The target is the GrdX protein of a Bacillota bacterium, or possibly one domain of it: MFQVLTNNPKAYNWWLKRENKQVQVVWQEGGFDSVLTAARDLVHLGYRVINHPLSSSIKPNQTPYKTLILAQGTGLDYQSLSVIEAAIAASKKLGVFPGSTQSILEDLQFMDLEMCREIQLQ

The starting binder is a nanobody (VHH) of 117 residues: QVQLQESGGGLVEAGGSLRLSCLGSGLTSGFEDMGWFRQAPGKEREFVASINQSGDNINYADSVKGRFTISRDNAKNTVYLQMSSLKPEDTAVYYCAGITSSFRLVWGQGTQVTVSS

A model of the two together, with the target as the first chain:
Amino acid sequence: MFQVLTNNPKAYNWWLKRENKQVQVVWQEGGFDSVLTAARDLVHLGYRVINHPLSSSIKPNQTPYKTLILAQGTGLDYQSLSVIEAAIAASKKLGVFPGSTQSILEDLQFMDLEMCREIQLQ
Amino acid sequence: QVQLQESGGGLVEAGGSLRLSCLGSGLTSGFEDMGWFRQAPGKEREFVASINQSGDNINYADSVKGRFTISRDNAKNTVYLQMSSLKPEDTAVYYCAGITSSFRLVWGQGTQVTVSS
């Protein structure tokens, strides 16, 4: 069973429309950092992070959007906790996204969706 | 509707003890994993303790190990947090959280714990 945790309306709608019975799509209110902290809560409750929370091409302060895919596991996954804590620390160090035009925001929504929808779920 | 309801918070002196309870309702199958989180004023919510459905997988934050004990009673659909050797830095709103059988995370409303020096 998987959870798609996202603050991106394009990713939210796309994953809902797939109607995948193995996937629970969850809206996370807030910015990039809010998705990361919510994911950390899930990791502490036995979830594993499937996709890396940081992109090599888009830094935390360059987008307000993040989609994370988590899988239910069997207790605390220390690897997932390590990567999510590092992502939270990087986000705090770089600061909040300063805003942008609507056209750029929509591009960032598309980029976030493209990075997450290529992930193969069983 | 699925709900979690915390109780047992209050004011206690440093070194004292409190027992928090969290009652789940609205589920026929109960909760899978359950846990406790806390949030002090002006700080981020942090993990405190978790317990799986069978009770054989328990985890604690380092800051509470040896002082707090999580347990659950599946017949009562309740999870507990026994807190002892309380410190002023344990002062926070304590939140219960649980994972449903459809793998949705549910939060309680929180209960205030205040530890005076």

Residues are numbered sequentially along each chain, not by an antibody convention. The site centres on a helical stretch of the target bearing Arg40, Asp41, Leu42, His44 and Leu45, bordered by strand residues, including Gln3, Gln24, Tyr47 and Gln72, and by the loop from Thr74 to Leu76. In the starting complex, the binder's framework residues Phe37, Phe47 and Trp107 rest on the helix, while its Glu44 forms salt bridges with target Arg40 and Lys92, and its Arg45 with target Asp41. In CDR3, Ile99, Phe103 and Leu105 cover the neighbouring surface. All structures and outcomes here are computational predictions, assessed at the binding interface, and none is measured.

Taken as a whole, the D33N/L105V design is predicted to bind far more tightly than the starting sequence. In CDR1, Asp33 only grazes target Leu45 and Gly46, whereas Asn33 forms a hydrogen bond to the Leu45 backbone. An amide can donate to a backbone carbonyl, which a charged carboxylate cannot. In CDR3, Val105 keeps the leucine's contact with target Leu42 and adds Leu45 and Tyr47. Binder Ala97 also settles against Leu45, although Asn57 loses a hydrogen bond to the backbone of target Thr74. The two mutations cannot be credited separately, and both are carried forward in the parent sequence, the best design so far.

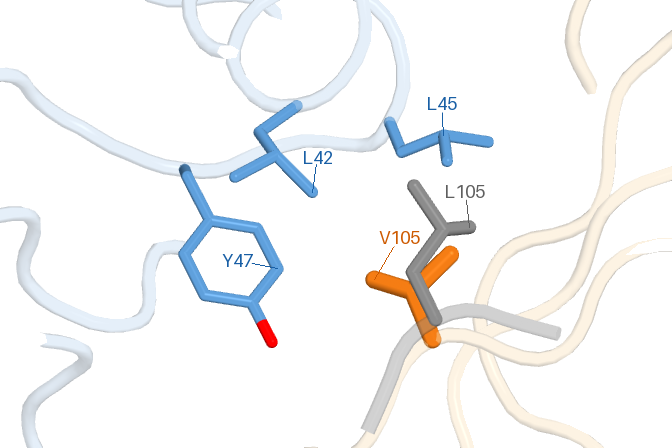
L105V beside target Leu42, Leu45 and Tyr47, with the old side chain in gray, the new one in orange and target residues in blue. Throughout, dashed lines are the polar contacts of just the one model drawn; the text follows the consensus of the predictions, so the two can differ.

N59T/F103Y is a predicted loss for binding, and the parent sequence stands. Position 59, in CDR2, lies against target Leu76 with either side chain. Tyr103 retains the phenylalanine's contacts with target Met1 and Gln72 and adds a hydrogen bond to Gln72, but its backbone now bonds to target Gln3 instead of Tyr47, and binder Ala97 loses Leu45. The added hydroxyl may shift CDR3 at a cost that the new bond does not repay.

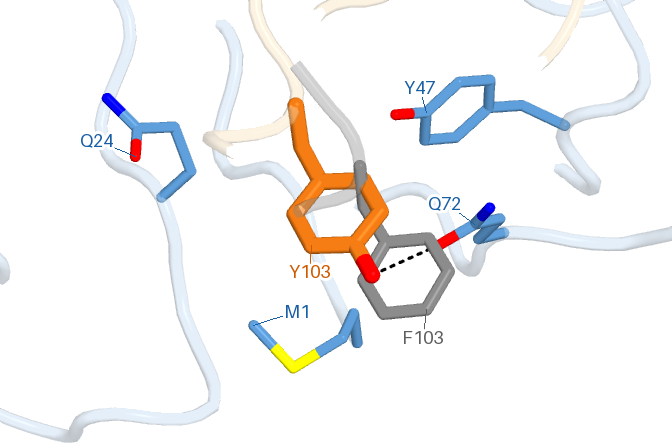
F103Y with target Met1, Gln24, Tyr47 and Gln72.

With N33L/A97M/V105W present, the binder's hold is expected to loosen greatly, and the mutations are discarded. No reliable bound arrangement emerges, so any explanation rests on the parent's contacts. Leucine cannot make the side-chain hydrogen bond of Asn33, and methionine and tryptophan may crowd the surface around target Leu42, Leu45 and Tyr47, where the small Ala97 and Val105 fit.

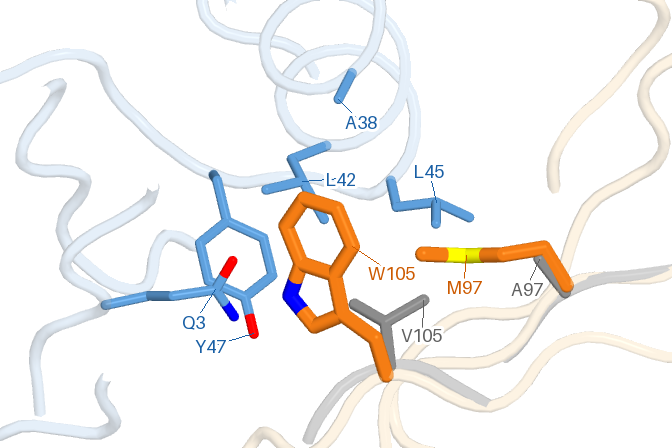
V105W and A97M laid onto the parent's pose, with target Gln3, Ala38, Leu42, Leu45 and Tyr47.

By prediction, the M34L/R104Q design may well bind less tightly than the parent sequence, which is retained. Position 34, in CDR1, only skims target Leu45 before and after. In CDR3, Arg104 rests against target Gln24, which the shorter Gln104 hardly reaches, and binder Val105 loses its contact with Leu45. Thinner packing along CDR3 is a plausible cause.

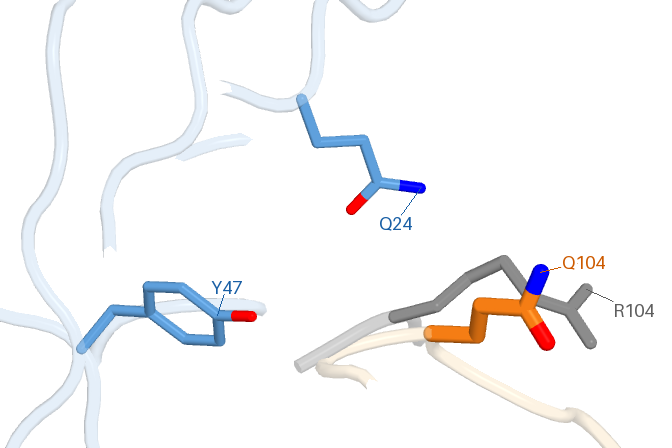
R104Q with target Gln24 and Tyr47.

N59R/I99F is computed to be a large loss for binding and is not kept. Arg59 maintains the contact with target Leu76 and adds a hydrogen bond to the backbone of target His44. However, where Ile99 spans target Leu45 and Tyr47, Phe99 meets only Tyr47. A branched aliphatic side chain may fit this junction better than a flat ring, although the new charge at position 59 could also contribute.

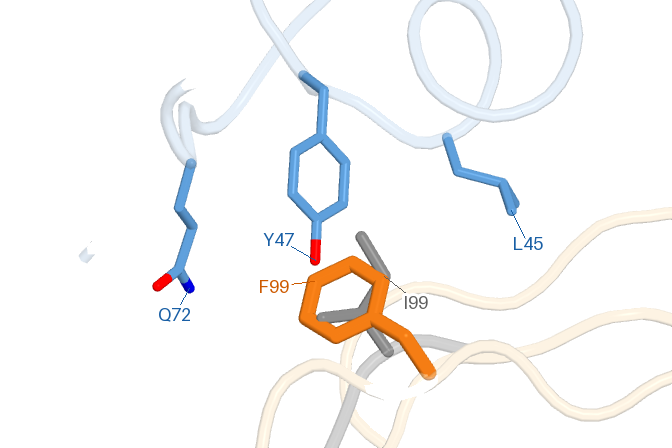
I99F with target Leu45, Tyr47 and Gln72.

When S29G/N33T is introduced, the modelled hold on the target loosens, so the parent sequence is unchanged. Binder position 29 has no stable target contact in either form. Thr33 leans on target Leu45 but lacks the hydrogen bond that Asn33 makes to its backbone, perhaps because the hydroxyl sits too close to the main chain to reach. Glycine may also make CDR1 more flexible.

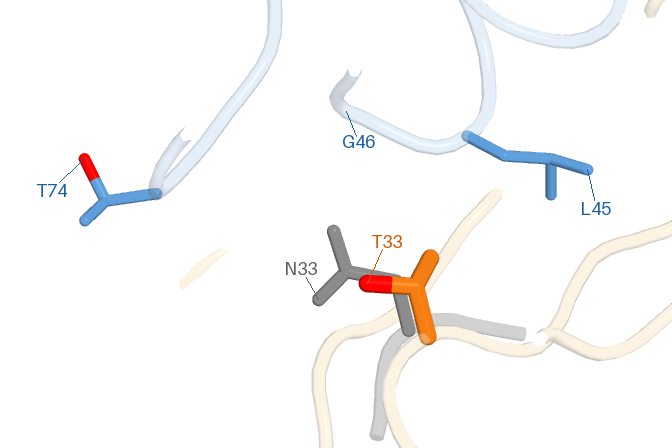
N33T with target Leu45, Gly46 and Thr74.

The N59Y/I99E design is predicted to bind less tightly than the parent sequence and is set aside. Tyr59 extends the contact with target Leu76 to Gly75. Glu99 lies against target Tyr47 and Gln72 and forms hydrogen bonds with both, but it gives up the isoleucine's contact with Leu45, which binder Ala97 also loses. The new bonds may not compensate for lost hydrophobic packing and the cost of removing water from a carboxylate.

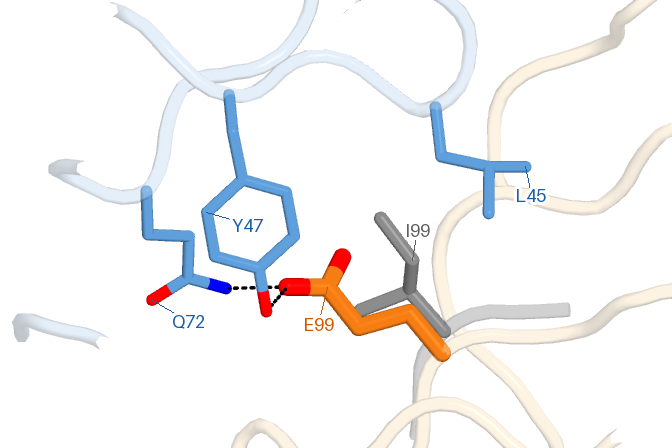
I99E with target Leu45, Tyr47 and Gln72.

M34I/V105I is a loss for predicted binding, and neither mutation is retained. Ile34, like methionine, scarcely meets target Leu45. Ile105 keeps target Leu42 and Leu45 but loses Tyr47, and binder Ala97 no longer rests on Leu45. Even one extra methylene at position 105 may disturb the seating of CDR3, though an effect of Ile34 on the nanobody's core cannot be excluded.

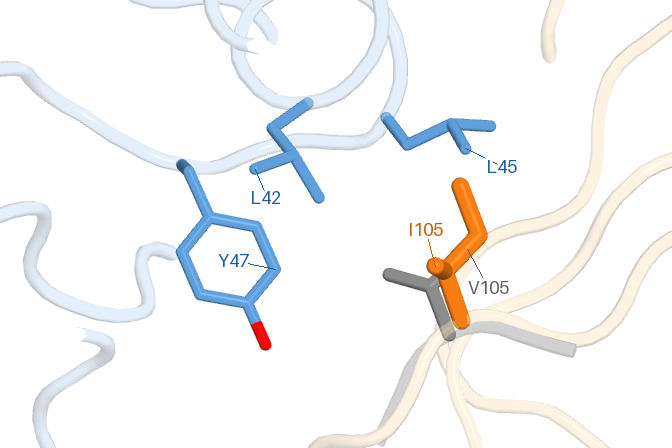
V105I with target Leu42, Leu45 and Tyr47.

With S50R/N57S/A97L in place, the binder's hold is expected to loosen greatly, and the parent sequence stays. In CDR2, Ser50 only brushes target His44 and Asn57 only brushes Gly75, whereas Arg50 reaches Leu45 and Ser57 forms a hydrogen bond to the Thr74 backbone. Leu97 contacts Leu45 as alanine does, and binder Arg104 gains a backbone hydrogen bond to target Gln24, while Val105 loses Leu45. These contacts do not account for so large a loss, although crowding around Leu45 is possible.

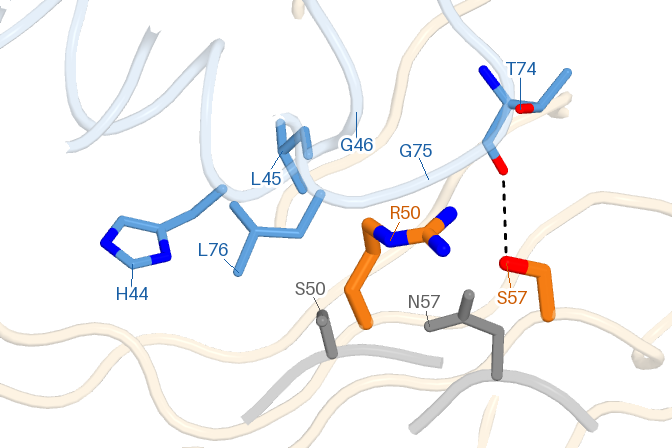
S50R and N57S with target His44, Leu45, Gly46, Thr74, Gly75 and Leu76.

According to the predictions, the N52S/N57E/R104S design may well bind more tightly than the parent sequence. Position 52, in CDR2, has no stable target contact before or after, and Glu57 remains at the fringe, near target Thr74 and Gly75. The clearest change is at position 104, where serine replaces the arginine's packing against target Gln24 with a hydrogen bond. A short polar side chain may suit this amide while giving up less conformational freedom, but its share of the gain is not isolated. This design becomes the parent sequence.

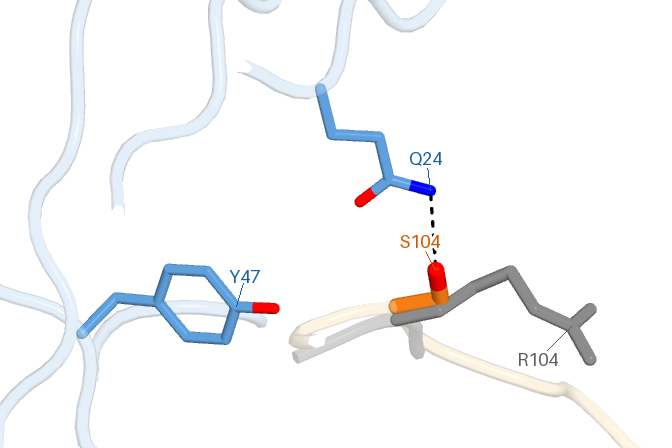
R104S with target Gln24 and Tyr47.

A97F/I99W/S104L is a large predicted loss for binding and is discarded. The variant cannot be placed on the target with confidence. In the parent, Ala97 lies at the edge of target Leu45, Ile99 fits against Leu45 and Tyr47, and Ser104 bonds to Gln24. Two bulky rings probably overfill the space around Leu45, and leucine has no hydroxyl to offer Gln24.

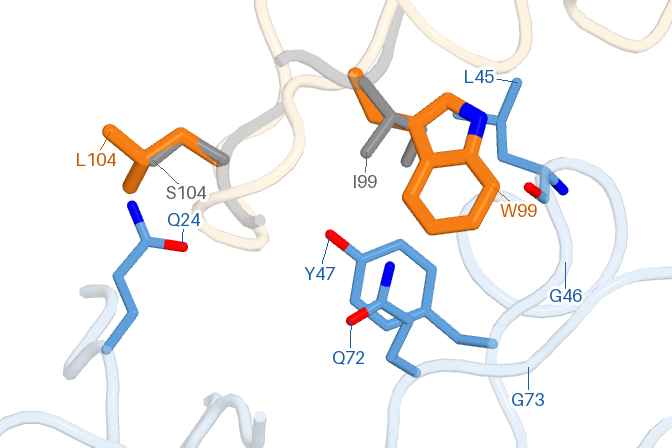
I99W and S104L laid onto the parent's pose, with target Gln24, Leu45, Tyr47 and Gln72.

Once S52N/E57Q/S104R is made, the computed hold on the target loosens, and the parent sequence is kept. Asn52 has no stable contact, Gln57 stays peripheral to target Thr74 and Gly75, and Arg104 returns to lying against Gln24 without the serine's hydrogen bond. This partial reversal is consistent with a useful bond at position 104, but it also restores Asn52 and removes the negative charge at position 57, so the effects remain entangled.

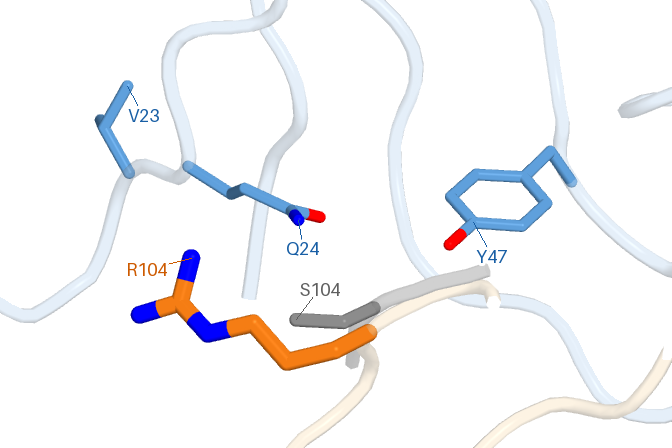
S104R with target Val23, Gln24 and Tyr47.

The N33F/F103V design is expected to bind far less tightly than the parent sequence and is not carried forward. In this parent, Phe103 nestles among target Met1, Phe2, Tyr47, Ala71 and Gln72, and its backbone bonds to Tyr47. Val103 loses all of this and merely grazes Gln24, while binder Val105 loses Tyr47. Phe33 trades the hydrogen bond to the target's Leu45 backbone for contacts with Leu45, Thr74 and Gly75. Binder Glu57 gains a contact with Gly75, and Ser104 a backbone bond to Gln24, but these seem poor compensation for the missing ring and amide.

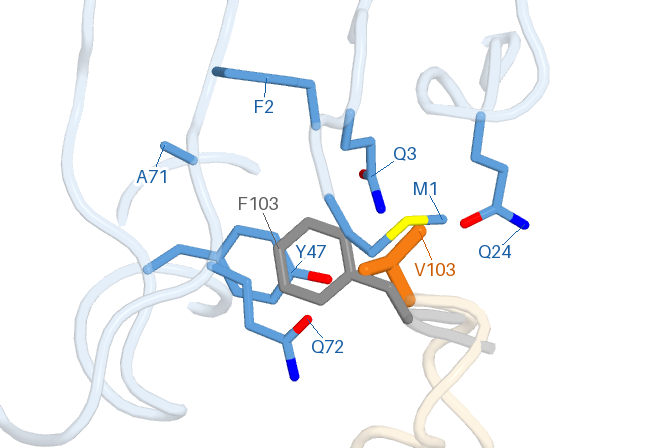
F103V with target Met1, Phe2, Gln3, Gln24, Tyr47, Ala71 and Gln72.

S50Q/V105S is a modelled loss for binding, leaving the parent sequence in place. Gln50, like serine, stays at the margin of the target helix. Val105 sits against target Leu42 and Tyr47, whereas Ser105 makes only glancing contact with these and with Gln3. Serine is probably too small and polar to cover this hydrophobic patch.

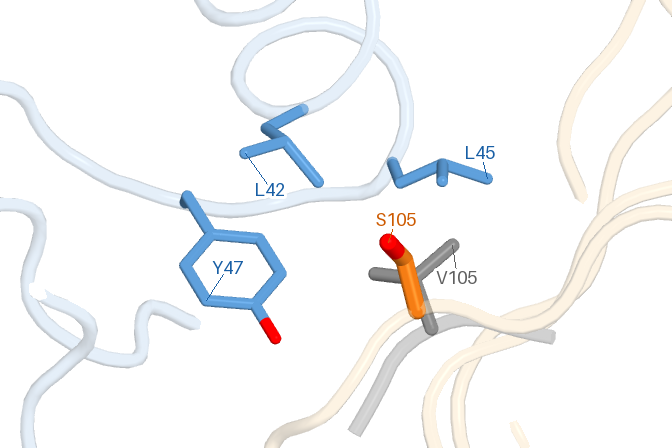
V105S with target Leu42, Leu45 and Tyr47.

With N33L/S104L present, the binder's hold is predicted to loosen greatly, and the pair is dropped. Leu33 touches target Leu45 without bonding to its backbone, and Leu104 loses the bond to target Gln24 and hardly reaches it. Binder Phe103 also loses target Phe2, Tyr47 and Ala71, although framework Glu44 gains a contact with target Thr37. The polar side chains may therefore help to position the loops, in addition to making bonds of their own.

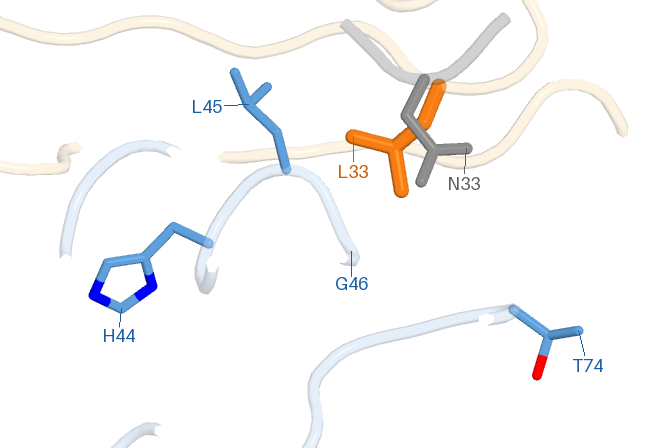
N33L with target His44, Leu45, Gly46 and Thr74.

As modelled, the E57Q/S104H/V105N design may well bind less tightly than the parent sequence, which is again retained. Gln57 remains marginal, and His104 preserves the hydrogen bond to target Gln24 while also resting against it. Asn105 keeps target Leu42 but replaces the valine's packing against Tyr47 with hydrogen bonds to Tyr47 and Gln3. Polar bonds may be a poor substitute for nonpolar contact here, though the other two mutations could share the cost.

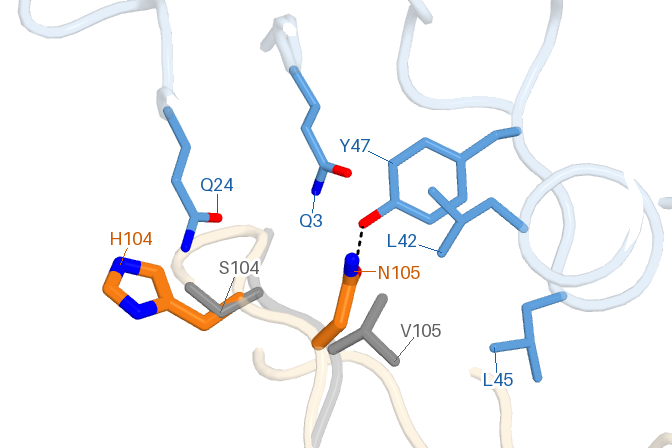
V105N and S104H with target Gln3, Gln24, Leu42, Leu45 and Tyr47.

The best design overall carries D33N/N52S/N57E/R104S/L105V. It is predicted to bind far better than the starting nanobody, and its interface is modelled with moderate confidence. Its sequence is: QVQLQESGGGLVEAGGSLRLSCLGSGLTSGFENMGWFRQAPGKEREFVASISQSGDEINYADSVKGRFTISRDNAKNTVYLQMSSLKPEDTAVYYCAGITSSFSVVWGQGTQVTVSS

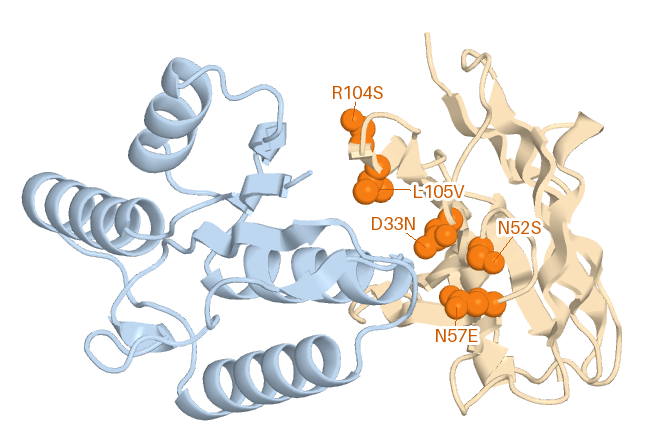
The whole final complex, with the target in pale blue, the binder in pale orange and the side chains that differ from the start as orange spheres.

The predictions favor a binder that covers target Leu42, Leu45 and Tyr47 with compact hydrophobic side chains and places hydrogen bonds around that patch. In CDR3, this means a small Ala97, branched aliphatic Ile99 and Val105, the unsubstituted ring of Phe103 between the target's Met1, Tyr47 and Gln72, and a short polar Ser104 facing Gln24. In CDR1, Asn33 supplies an amide for the target's Leu45 backbone, and every design that replaces it fares worse. Framework Phe37, Phe47 and Trp107 and the salt bridges of Glu44 and Arg45 complete the main interface, although none is tested by mutation, while CDR2 contributes chiefly Asn59 against target Leu76.

Because the mutations come in groups, these preferences are inferences. The predictions argue against added bulk at binder positions 97, 99 and 105, polar replacements at 99 and 105, hydrophobic replacements at 33 and 104, and removal or hydroxylation of the ring at 103. They favor preserving the close fit around target Leu45 and Tyr47 over adding hydrogen bonds at its expense.